The target is a polyketide cyclase from Pseudooceanicola: MGGFADTFVTRVPGQVPLSDYVAAFYTSPVFKAERLILRLAGHPSTDDDAIAVAQGTKDRFAIWRDPIRTQTELLMQEASGATASWFMVEPGSEETTLYFGSHVRPRADGSGMPFLFKVLAGFHNVYSHALLSAAARRLRAM

The starting binder is a 114-residue nanobody (VHH): QVQLVESGGGLVQAEGSLRLSCLVSGDISSNYVIGWYRQAPGKQREFVARIEPGGSTVYADSVRGRFTISKDNSKKTLYLQMGSLQPEDTAVYYCRLMDYLSYWGQGTQVTVSS

Here is the predicted structure of the unmutated complex.
Amino acid sequence: MGGFADTFVTRVPGQVPLSDYVAAFYTSPVFKAERLILRLAGHPSTDDDAIAVAQGTKDRFAIWRDPIRTQTELLMQEASGATASWFMVEPGSEETTLYFGSHVRPRADGSGMPFLFKVLAGFHNVYSHALLSAAARRLRAM
Amino acid sequence: QVQLVESGGGLVQAEGSLRLSCLVSGDISSNYVIGWYRQAPGKQREFVARIEPGGSTVYADSVRGRFTISKDNSKKTLYLQMGSLQPEDTAVYYCRLMDYLSYWGQGTQVTVSS
Repeated sequence: MGGFADTFVTRVPGQVPLSDYVAAFYTSPVFKAERLILRLAGHPSTDDDAIAVAQGTKDRFAIWRDPIRTQTELLMQEASGATASWFMVEPGSEETTLYFGSHVRPRADGSGMPFLFKVLAGFHNVYSHALLSAAARRLRAM
Repeated sequence: QVQLVESGGGLVQAEGSLRLSCLVSGDISSNYVIGWYRQAPGKQREFVARIEPGGSTVYADSVRGRFTISKDNSKKTLYLQMGSLQPEDTAVYYCRLMDYLSYWGQGTQVTVSS
């Protein structure tokens, strides 16, 4: 059973490095709601943790770990291996294109529930748009 | 898994035209970004054109008005129609599906002579 990868894209003015984008994403109000849920579930994190991961000086926060990073791309994996978040920046002359990938990874035993996967994909799409929009809004305010 | 195979490159005179093709095999999501990049000798890979979810097209400033990106879903093929070619368009052209696996094709050489 293969995984799915949905990719969302937007643009912000100026030259935005990957670290600024990821920091804005992980500290946005939308993502902070998820971080609050994770704190209540025993996986707290701070903005300093998120910024350190964005800068590449730390390799995990909360439930995210195992970064694969280049100068323009970051892949963060959820601890169970079931999902991943992919980030890319593509600077242009007057604006930067921001990519956010929301991916479901194949499980080793091939266990995926097609119905549940479709329900989560719908929520995933709306949530992914909200996350990207919130990150872009933060970047524009900086 | 996904595979991308470019074709259609070659040698062409300045002001000429060329159409590149990228055959896409494998399963892709309904929400994807696919496009073209190029790399000239001694330079970094640069963006050329893409198709975003919903069908919107975006072009690099250097090719806007001269290049047209399109796709044919029935043939699973992405196209780049290149017109008014100049020697500075000489490069290896790559097809890319923009996702976490960063699928790239092998590239096709385009050489524009003056």

The site lies mostly on target β-strands, including Ala5 to Val9, Arg11, Glu73, Trp86, Met88, Glu90, Tyr99 and His103. The nanobody meets it with all three CDR loops and with framework residues Tyr37 and Phe47. Numbering runs sequentially along each chain and follows no antibody scheme.

All structures and binding effects here are computed, and none is measured. Every substitution is in the binder, and each design is compared with the reference, the best design so far.

## Design 1: M98Q and D99W

In CDR3, Met98 hydrogen-bonds through its backbone to target Thr7 and rests against target Tyr99, while Asp99 only grazes target Thr7 and Trp86. There is reason to expect that M98Q with D99W makes binding much weaker. No reliable pose emerges. Losing a hydrophobic side chain or adding a bulky one could each be responsible.

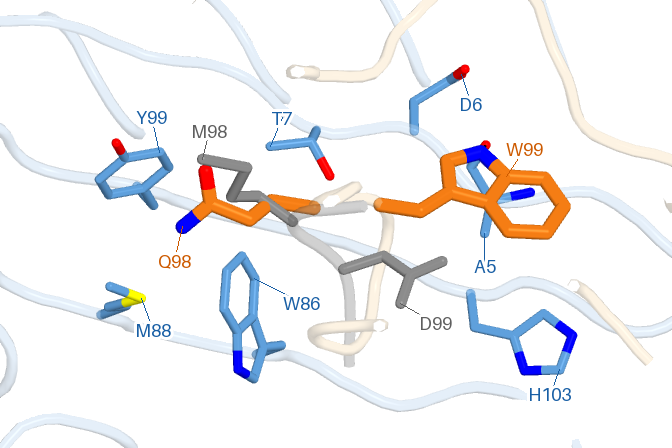
M98Q and D99W near target Thr7, Trp86 and Tyr99, with old side chains gray, new ones orange and target residues blue. These views use one predicted model apiece and draw its polar contacts as dashes; only those that persist from model to model count as bonds in the text.

## Design 2: V33P

Val33 in CDR1 sits against target Thr7 and Tyr99. Modeling suggests that, upon V33P, the binder loses much of its affinity. The complex cannot be placed with confidence. Proline restricts the backbone and lacks an amide hydrogen, so it may distort this segment.

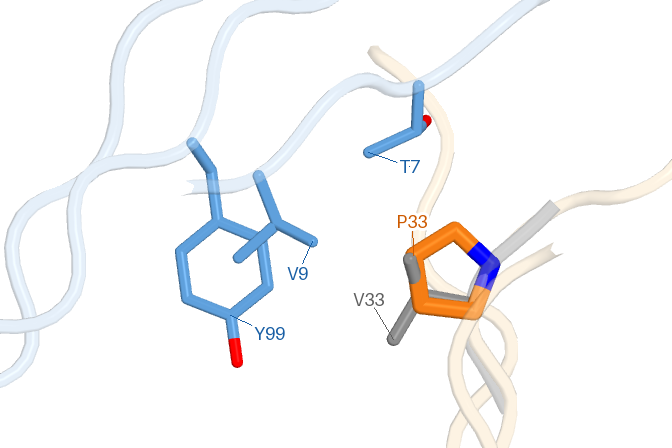
V33P laid onto the reference pose, beside target Thr7, Val9 and Tyr99.

## Design 3: S29H and Y100N

Ser29 in CDR1 hydrogen-bonds to target Ala5 and Asp6, and Tyr100 in CDR3 lies against target Leu75, Trp86 and His103. The predicted effect of S29H with Y100N is that binding gets much weaker. Both new residues pack only against target Ala5, although binder Met98 gains contact with target Trp86 and Met88. The cost may come from the missing ring, the missing hydrogen bonds or both.

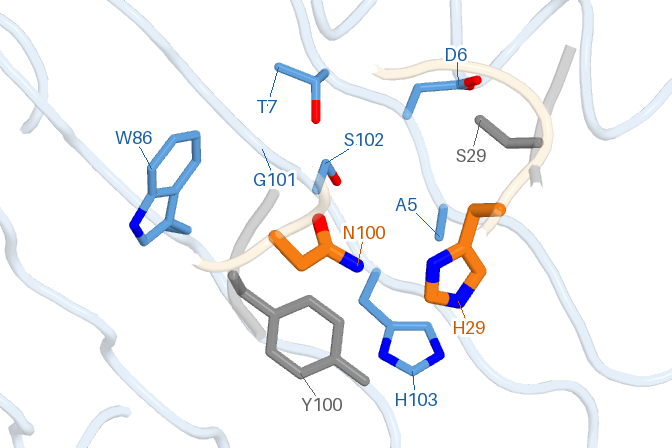
Y100N and S29H with target Ala5, Asp6, Trp86 and His103.

## Design 4: D99E

Binder Asp99, in light contact with target Thr7 and Trp86, grows by one methylene and keeps its charge. Honestly, the D99E mutant looks like a step backward in the model. Glu99 reaches target Ala5 and makes a backbone hydrogen bond to target Thr7. Binder Met98 picks up target Trp86, while binder Tyr100 trades that ring for target Ala84 and Ser102. This rearrangement may cost more than it returns.

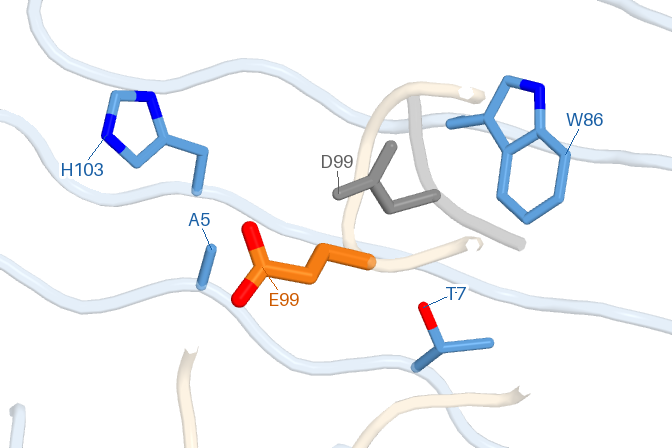
D99E with target Ala5, Thr7, Trp86 and His103.

## Design 5: M98W and S102W

Tryptophans replace two CDR3 residues: Met98, which contacts target Thr7 and Tyr99, and Ser102, which hydrogen-bonds to target Glu73. Assessed for binding, the variant is predicted to hold the target far less strongly than the reference does. It has no dependable pose, so crowding by either ring is only a guess.

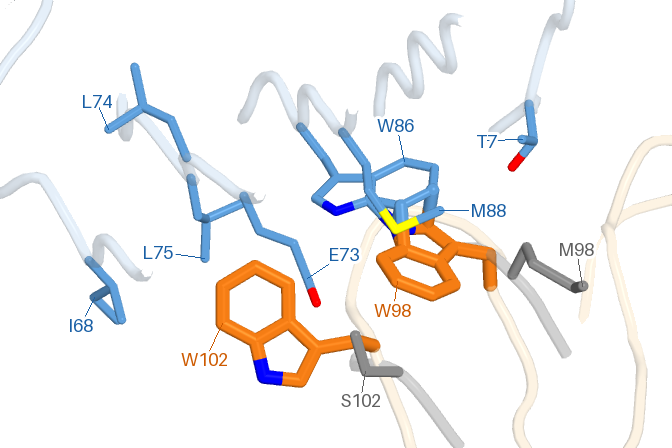
M98W and S102W with target Thr7, Glu73, Trp86 and Met88.

## Design 6: D99R

This substitution reverses the charge of binder Asp99, which skims target Thr7 and Trp86. The prediction for D99R: a worse binder. Arg99 makes the same contacts as Glu99, with target Ala5 and Thr7. CDR3 gains some packing, but binder Ser29 and Asn31 lose hydrogen bonds. Since both charges fare worse, length may matter more than charge.

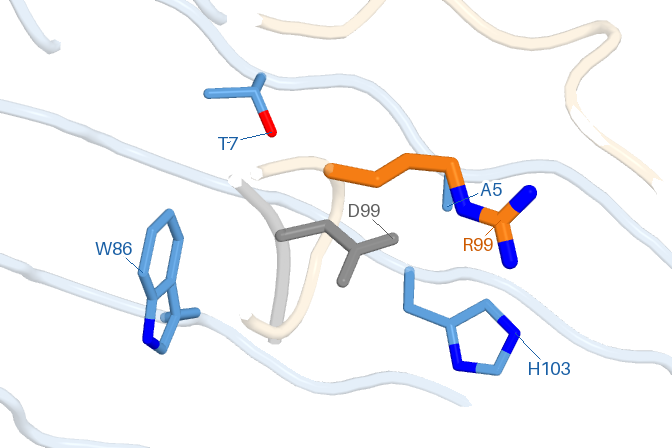
D99R with target Ala5, Thr7, Trp86 and His103.

## Design 7: N31Y and M98W

Asn31 in CDR1 touches target Asp6 and pairs backbone to backbone with target Thr7, which binder Met98 also hydrogen-bonds. There is reason to expect that N31Y with M98W weakens binding greatly. No convincing complex forms. Large aromatic rings might keep these backbones from the target strand, though neither substitution is tested alone.

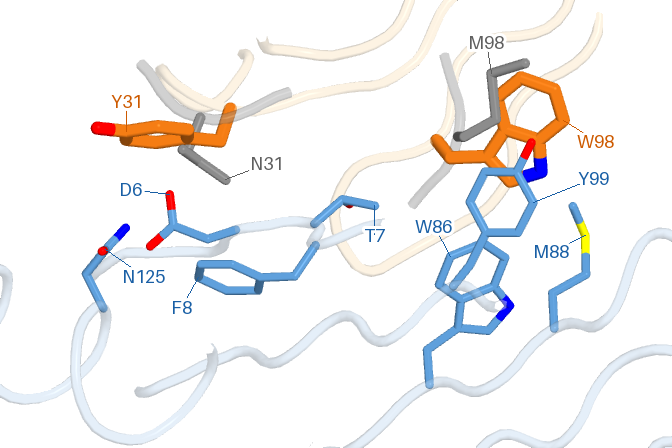
N31Y and M98W with target Asp6, Thr7, Phe8 and Tyr99.

## Design 8: R50D and S102E

Arg50 in CDR2 forms a salt bridge with target Glu90 and hydrogen-bonds to target Thr97 and Tyr99. Binder Ser102 bonds to target Glu73. Modeling suggests that, upon R50D and S102E, affinity falls sharply. The pose is uncertain, but each new carboxylate would face a target glutamate, making repulsion a plausible cause.

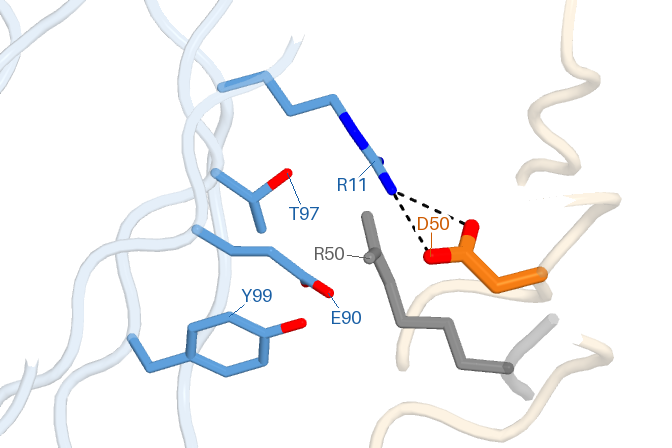
R50D with target Arg11, Glu90, Thr97 and Tyr99.

## Design 9: V33A

Alanine trims the branched side chain that binder Val33 sets against target Thr7 and Tyr99. The expected effect of V33A is that binding gets much weaker. Ala33 hardly reaches target Tyr99, and binder Pro53 replaces Glu52 against target Val9. Valine appears to fill a space that a single methyl cannot.

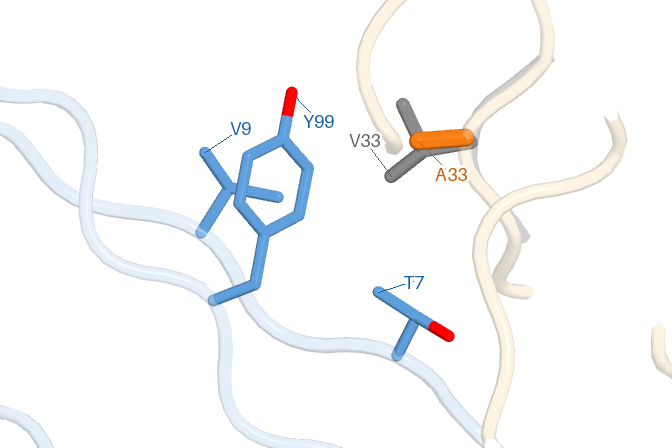
V33A with target Thr7, Val9 and Tyr99.

## Design 10: S30G and S102M

Ser30 in CDR1 brushes target Asp6, and Ser102 in CDR3 hydrogen-bonds to target Glu73. As modeled, the double mutant looks like an improvement. It replaces the starting binder as the reference, and both substitutions carry forward.

Met102 lies against target Ile68, Glu73 and Trp86, and binder Met98 gains contact with target Met88. Gly30 makes little contact, while binder Ser29 loses its hydrogen bonds and Asn31 loses one to the target Thr7 backbone. A flexible methionine covering nonpolar surface is a plausible source of the gain, but glycine may also contribute.

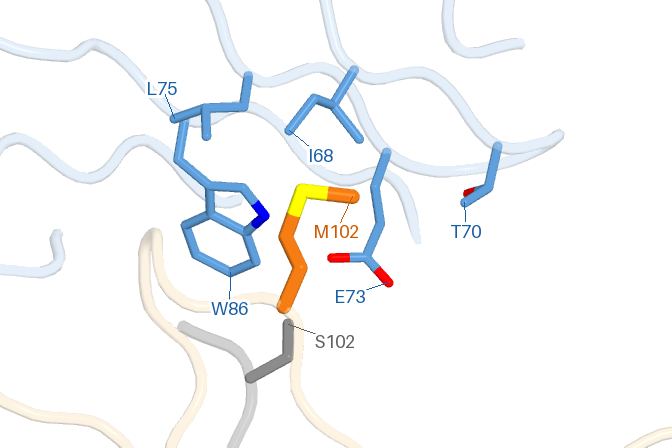
S102M with target Ile68, Glu73 and Trp86.

## Design 11: S29N and D99I

Binder Ser29 now only skims target Gly3 to Ala5, and binder Asp99 still grazes target Thr7 and Trp86. The variant with S29N and D99I is computed to bind less strongly than the reference. Asn29 pairs with the target backbone at Gly3 and Ala5, and Ile99 meets target Trp86 and Gly101 to His103. However, the pose shifts, separating binder Val33 from target Tyr99 and binder Tyr37 from target Glu90. Those losses may outweigh the new contacts.

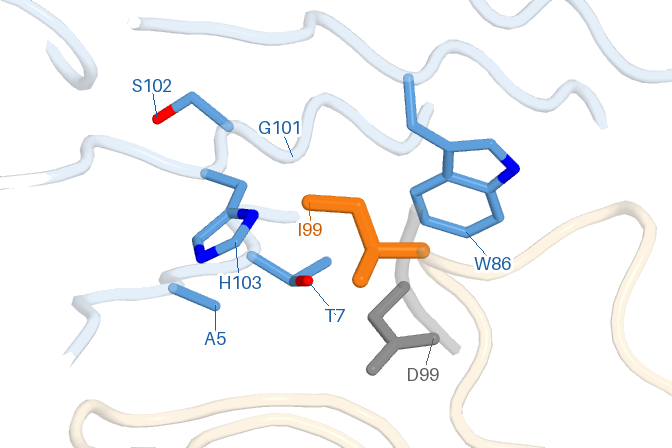
D99I with target Trp86, Gly101, Ser102 and His103.

## Design 12: V33E

In the reference, binder Val33 nestles among target Thr7, Val9 and Tyr99. The prediction for V33E: a far worse binder. No trustworthy pose results, possibly because a charge would be buried without a partner. Together with proline and alanine, this points to a close fit for valine.

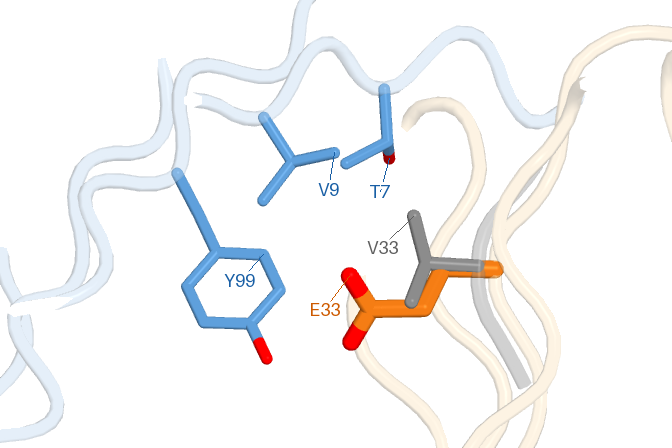
V33E laid onto the reference pose, beside target Thr7, Val9 and Tyr99.

## Design 13: N31D and M102S

Binder Asn31 makes backbone hydrogen bonds to target Asp6 and Thr7, and binder Met102 covers target Ile68, Glu73 and Trp86. There is reason to expect that N31D with M102S makes binding much weaker. Asp31 keeps the backbone bonds but brings a negative charge close to target Asp6. The restored serine scarcely reaches the target, and binder Glu52 loses contact with target Val9. Repulsion and lost packing may both contribute.

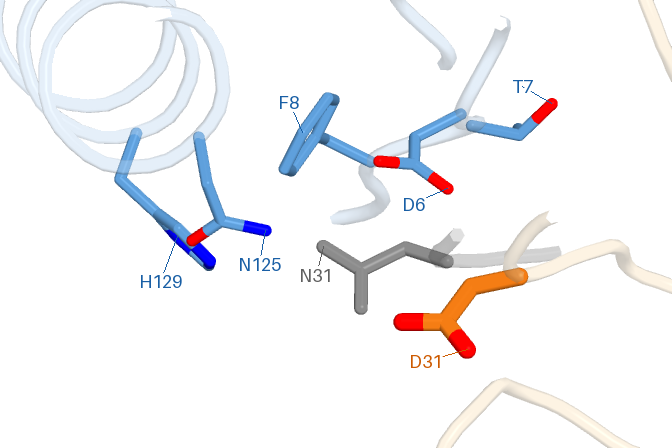
N31D with target Asp6, Thr7, Phe8 and Asn125.

## Design 14: D99Q

A longer, neutral amide replaces binder Asp99 at the fringe of target Thr7 and Trp86. Modeling suggests that, upon D99Q, the binder loses affinity. Gln99 touches target Ala5 and hydrogen-bonds to its backbone, and binder Asn31 gains a bond to target Asp6. These added contacts do not explain the decline, though it matches the other long side chains tried here.

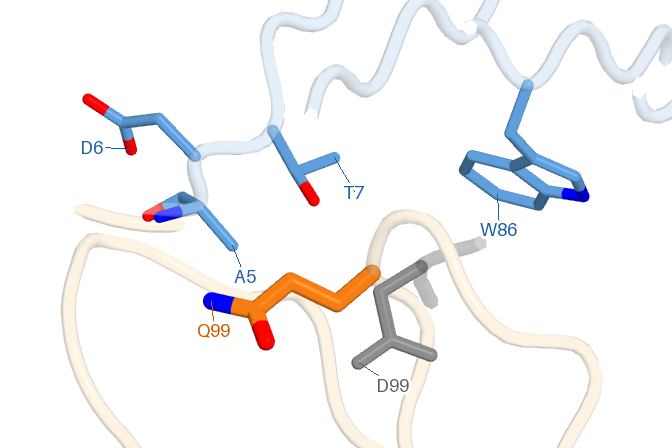
D99Q with target Ala5, Asp6, Thr7 and Trp86.

## Design 15: N31T and R96N

Binder Asn31 holds the target strand at Asp6 and Thr7, and Arg96 in CDR3 forms a salt bridge with target Glu73. The predicted effect of N31T with R96N is much weaker binding. The model settles on no reliable pose. Asparagine cannot replace the charge pair, and branched threonine might disturb the backbone pairing, but their shares are unknown.

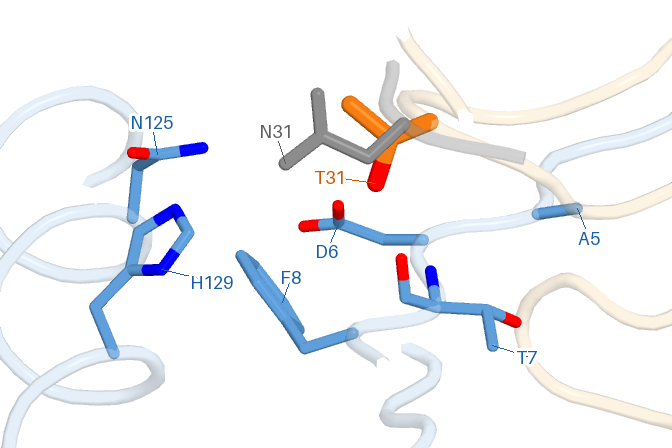
N31T laid onto the reference pose, beside target Asp6, Thr7, Phe8 and Asn125.

## Design 16: G26S and R50N

Gly26 in CDR1 has no lasting target contact. Binder Arg50 engages target Glu90, Thr97 and Tyr99, close to the like charge of target Arg11. Honestly, this double mutant looks like a step backward in the model. Asn50 keeps only the hydrogen bond to target Tyr99, Ser26 remains unengaged, and binder Asn31 loses its backbone bond to target Asp6. The salt bridge may be worth more than any relief from repulsion, although G26S could also matter.

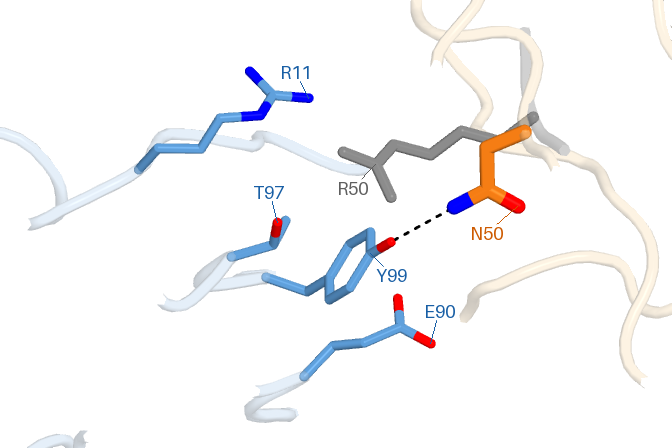
R50N with target Arg11, Glu90, Thr97 and Tyr99.

## Design 17: Y32K

Tyr32 in CDR1 makes no consistent contact with the target. The Y32K variant is predicted to bind more strongly than the reference, and it becomes the new reference. Lys32 hydrogen-bonds to the backbone of target Ala5, while binder Asn31 exchanges its backbone bond to target Asp6 for a hydrogen bond to target Asn125. Lysine's flexible reach probably suits an exposed backbone carbonyl, and the nearby acidic Asp6 of the target may favor its charge.

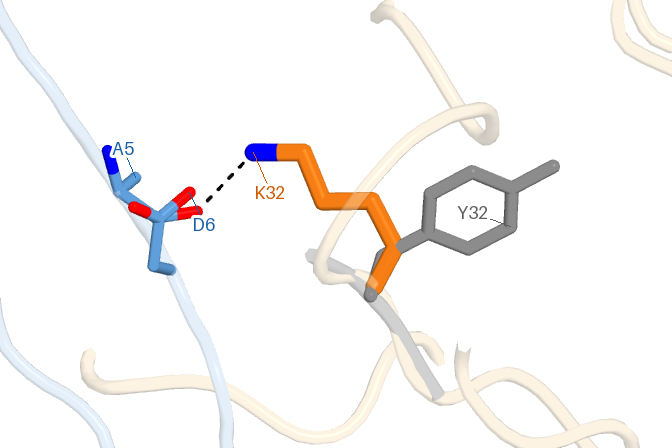
Y32K with target Ala5 and Asp6.

## Design 18: Y100G

Binder Tyr100 now rests against target Ala5 and His103, and glycine removes its whole side chain. The prediction for Y100G: a worse binder. Gly100 only grazes target Leu75, Trp86 and His103. Binder Asp99 gains a backbone hydrogen bond to target His103, which apparently does not make up for the ring.

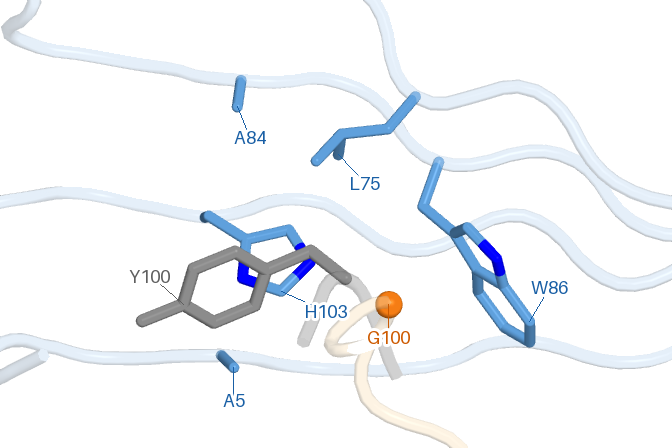
Y100G with target Ala5, Leu75, Trp86 and His103.

## The resulting design

The best overall is design 17, which carries S30G, Y32K and S102M: QVQLVESGGGLVQAEGSLRLSCLVSGDISGNKVIGWYRQAPGKQREFVARIEPGGSTVYADSVRGRFTISKDNSKKTLYLQMGSLQPEDTAVYYCRLMDYLMYWGQGTQVTVSS

It is predicted to bind far better than the starting nanobody, and its interface is modeled with confidence.

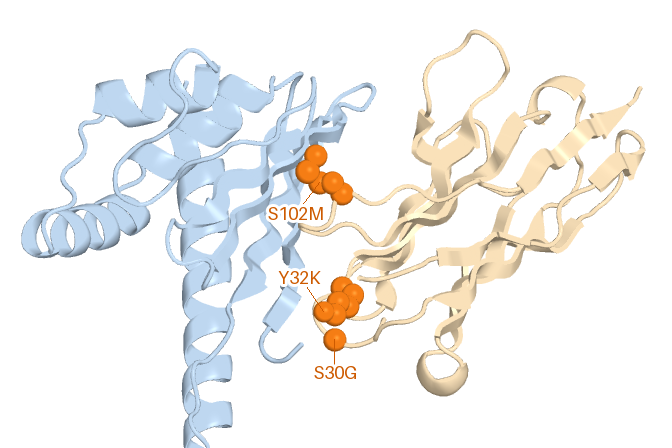
The whole final complex, with the target pale blue, the binder pale orange and the side chains that differ from the start as orange spheres.

## What this target wants

The predictions favor a CDR1 that follows the target strand from Ala5 to Val9, with binder Asn31 pairing with its backbone, Lys32 donating a hydrogen bond and compact Val33 fitting against target Thr7 and Tyr99. In CDR3 they favor flexible hydrophobic side chains, Met98 and Met102, around target Trp86, and the ring of binder Tyr100 beside target His103.

The favored interface also keeps complementary charges, with binder Arg50, Glu52 and Arg96 facing target Glu90, Arg11 and Glu73, respectively. Framework Tyr37 and Phe47 add contacts to target Glu90. Single substitutions support the choices at binder positions 32, 33, 99 and 100, while the rest depend on paired substitutions or contacts alone.

The predictions disfavor proline, alanine or glutamate at binder position 33, removing the ring at 100, and lengthening Asp99, even when that adds contacts. Less directly, they argue against tryptophan at 98 and against acidic residues at 31, 50 or 102, where the target already presents a carboxylate.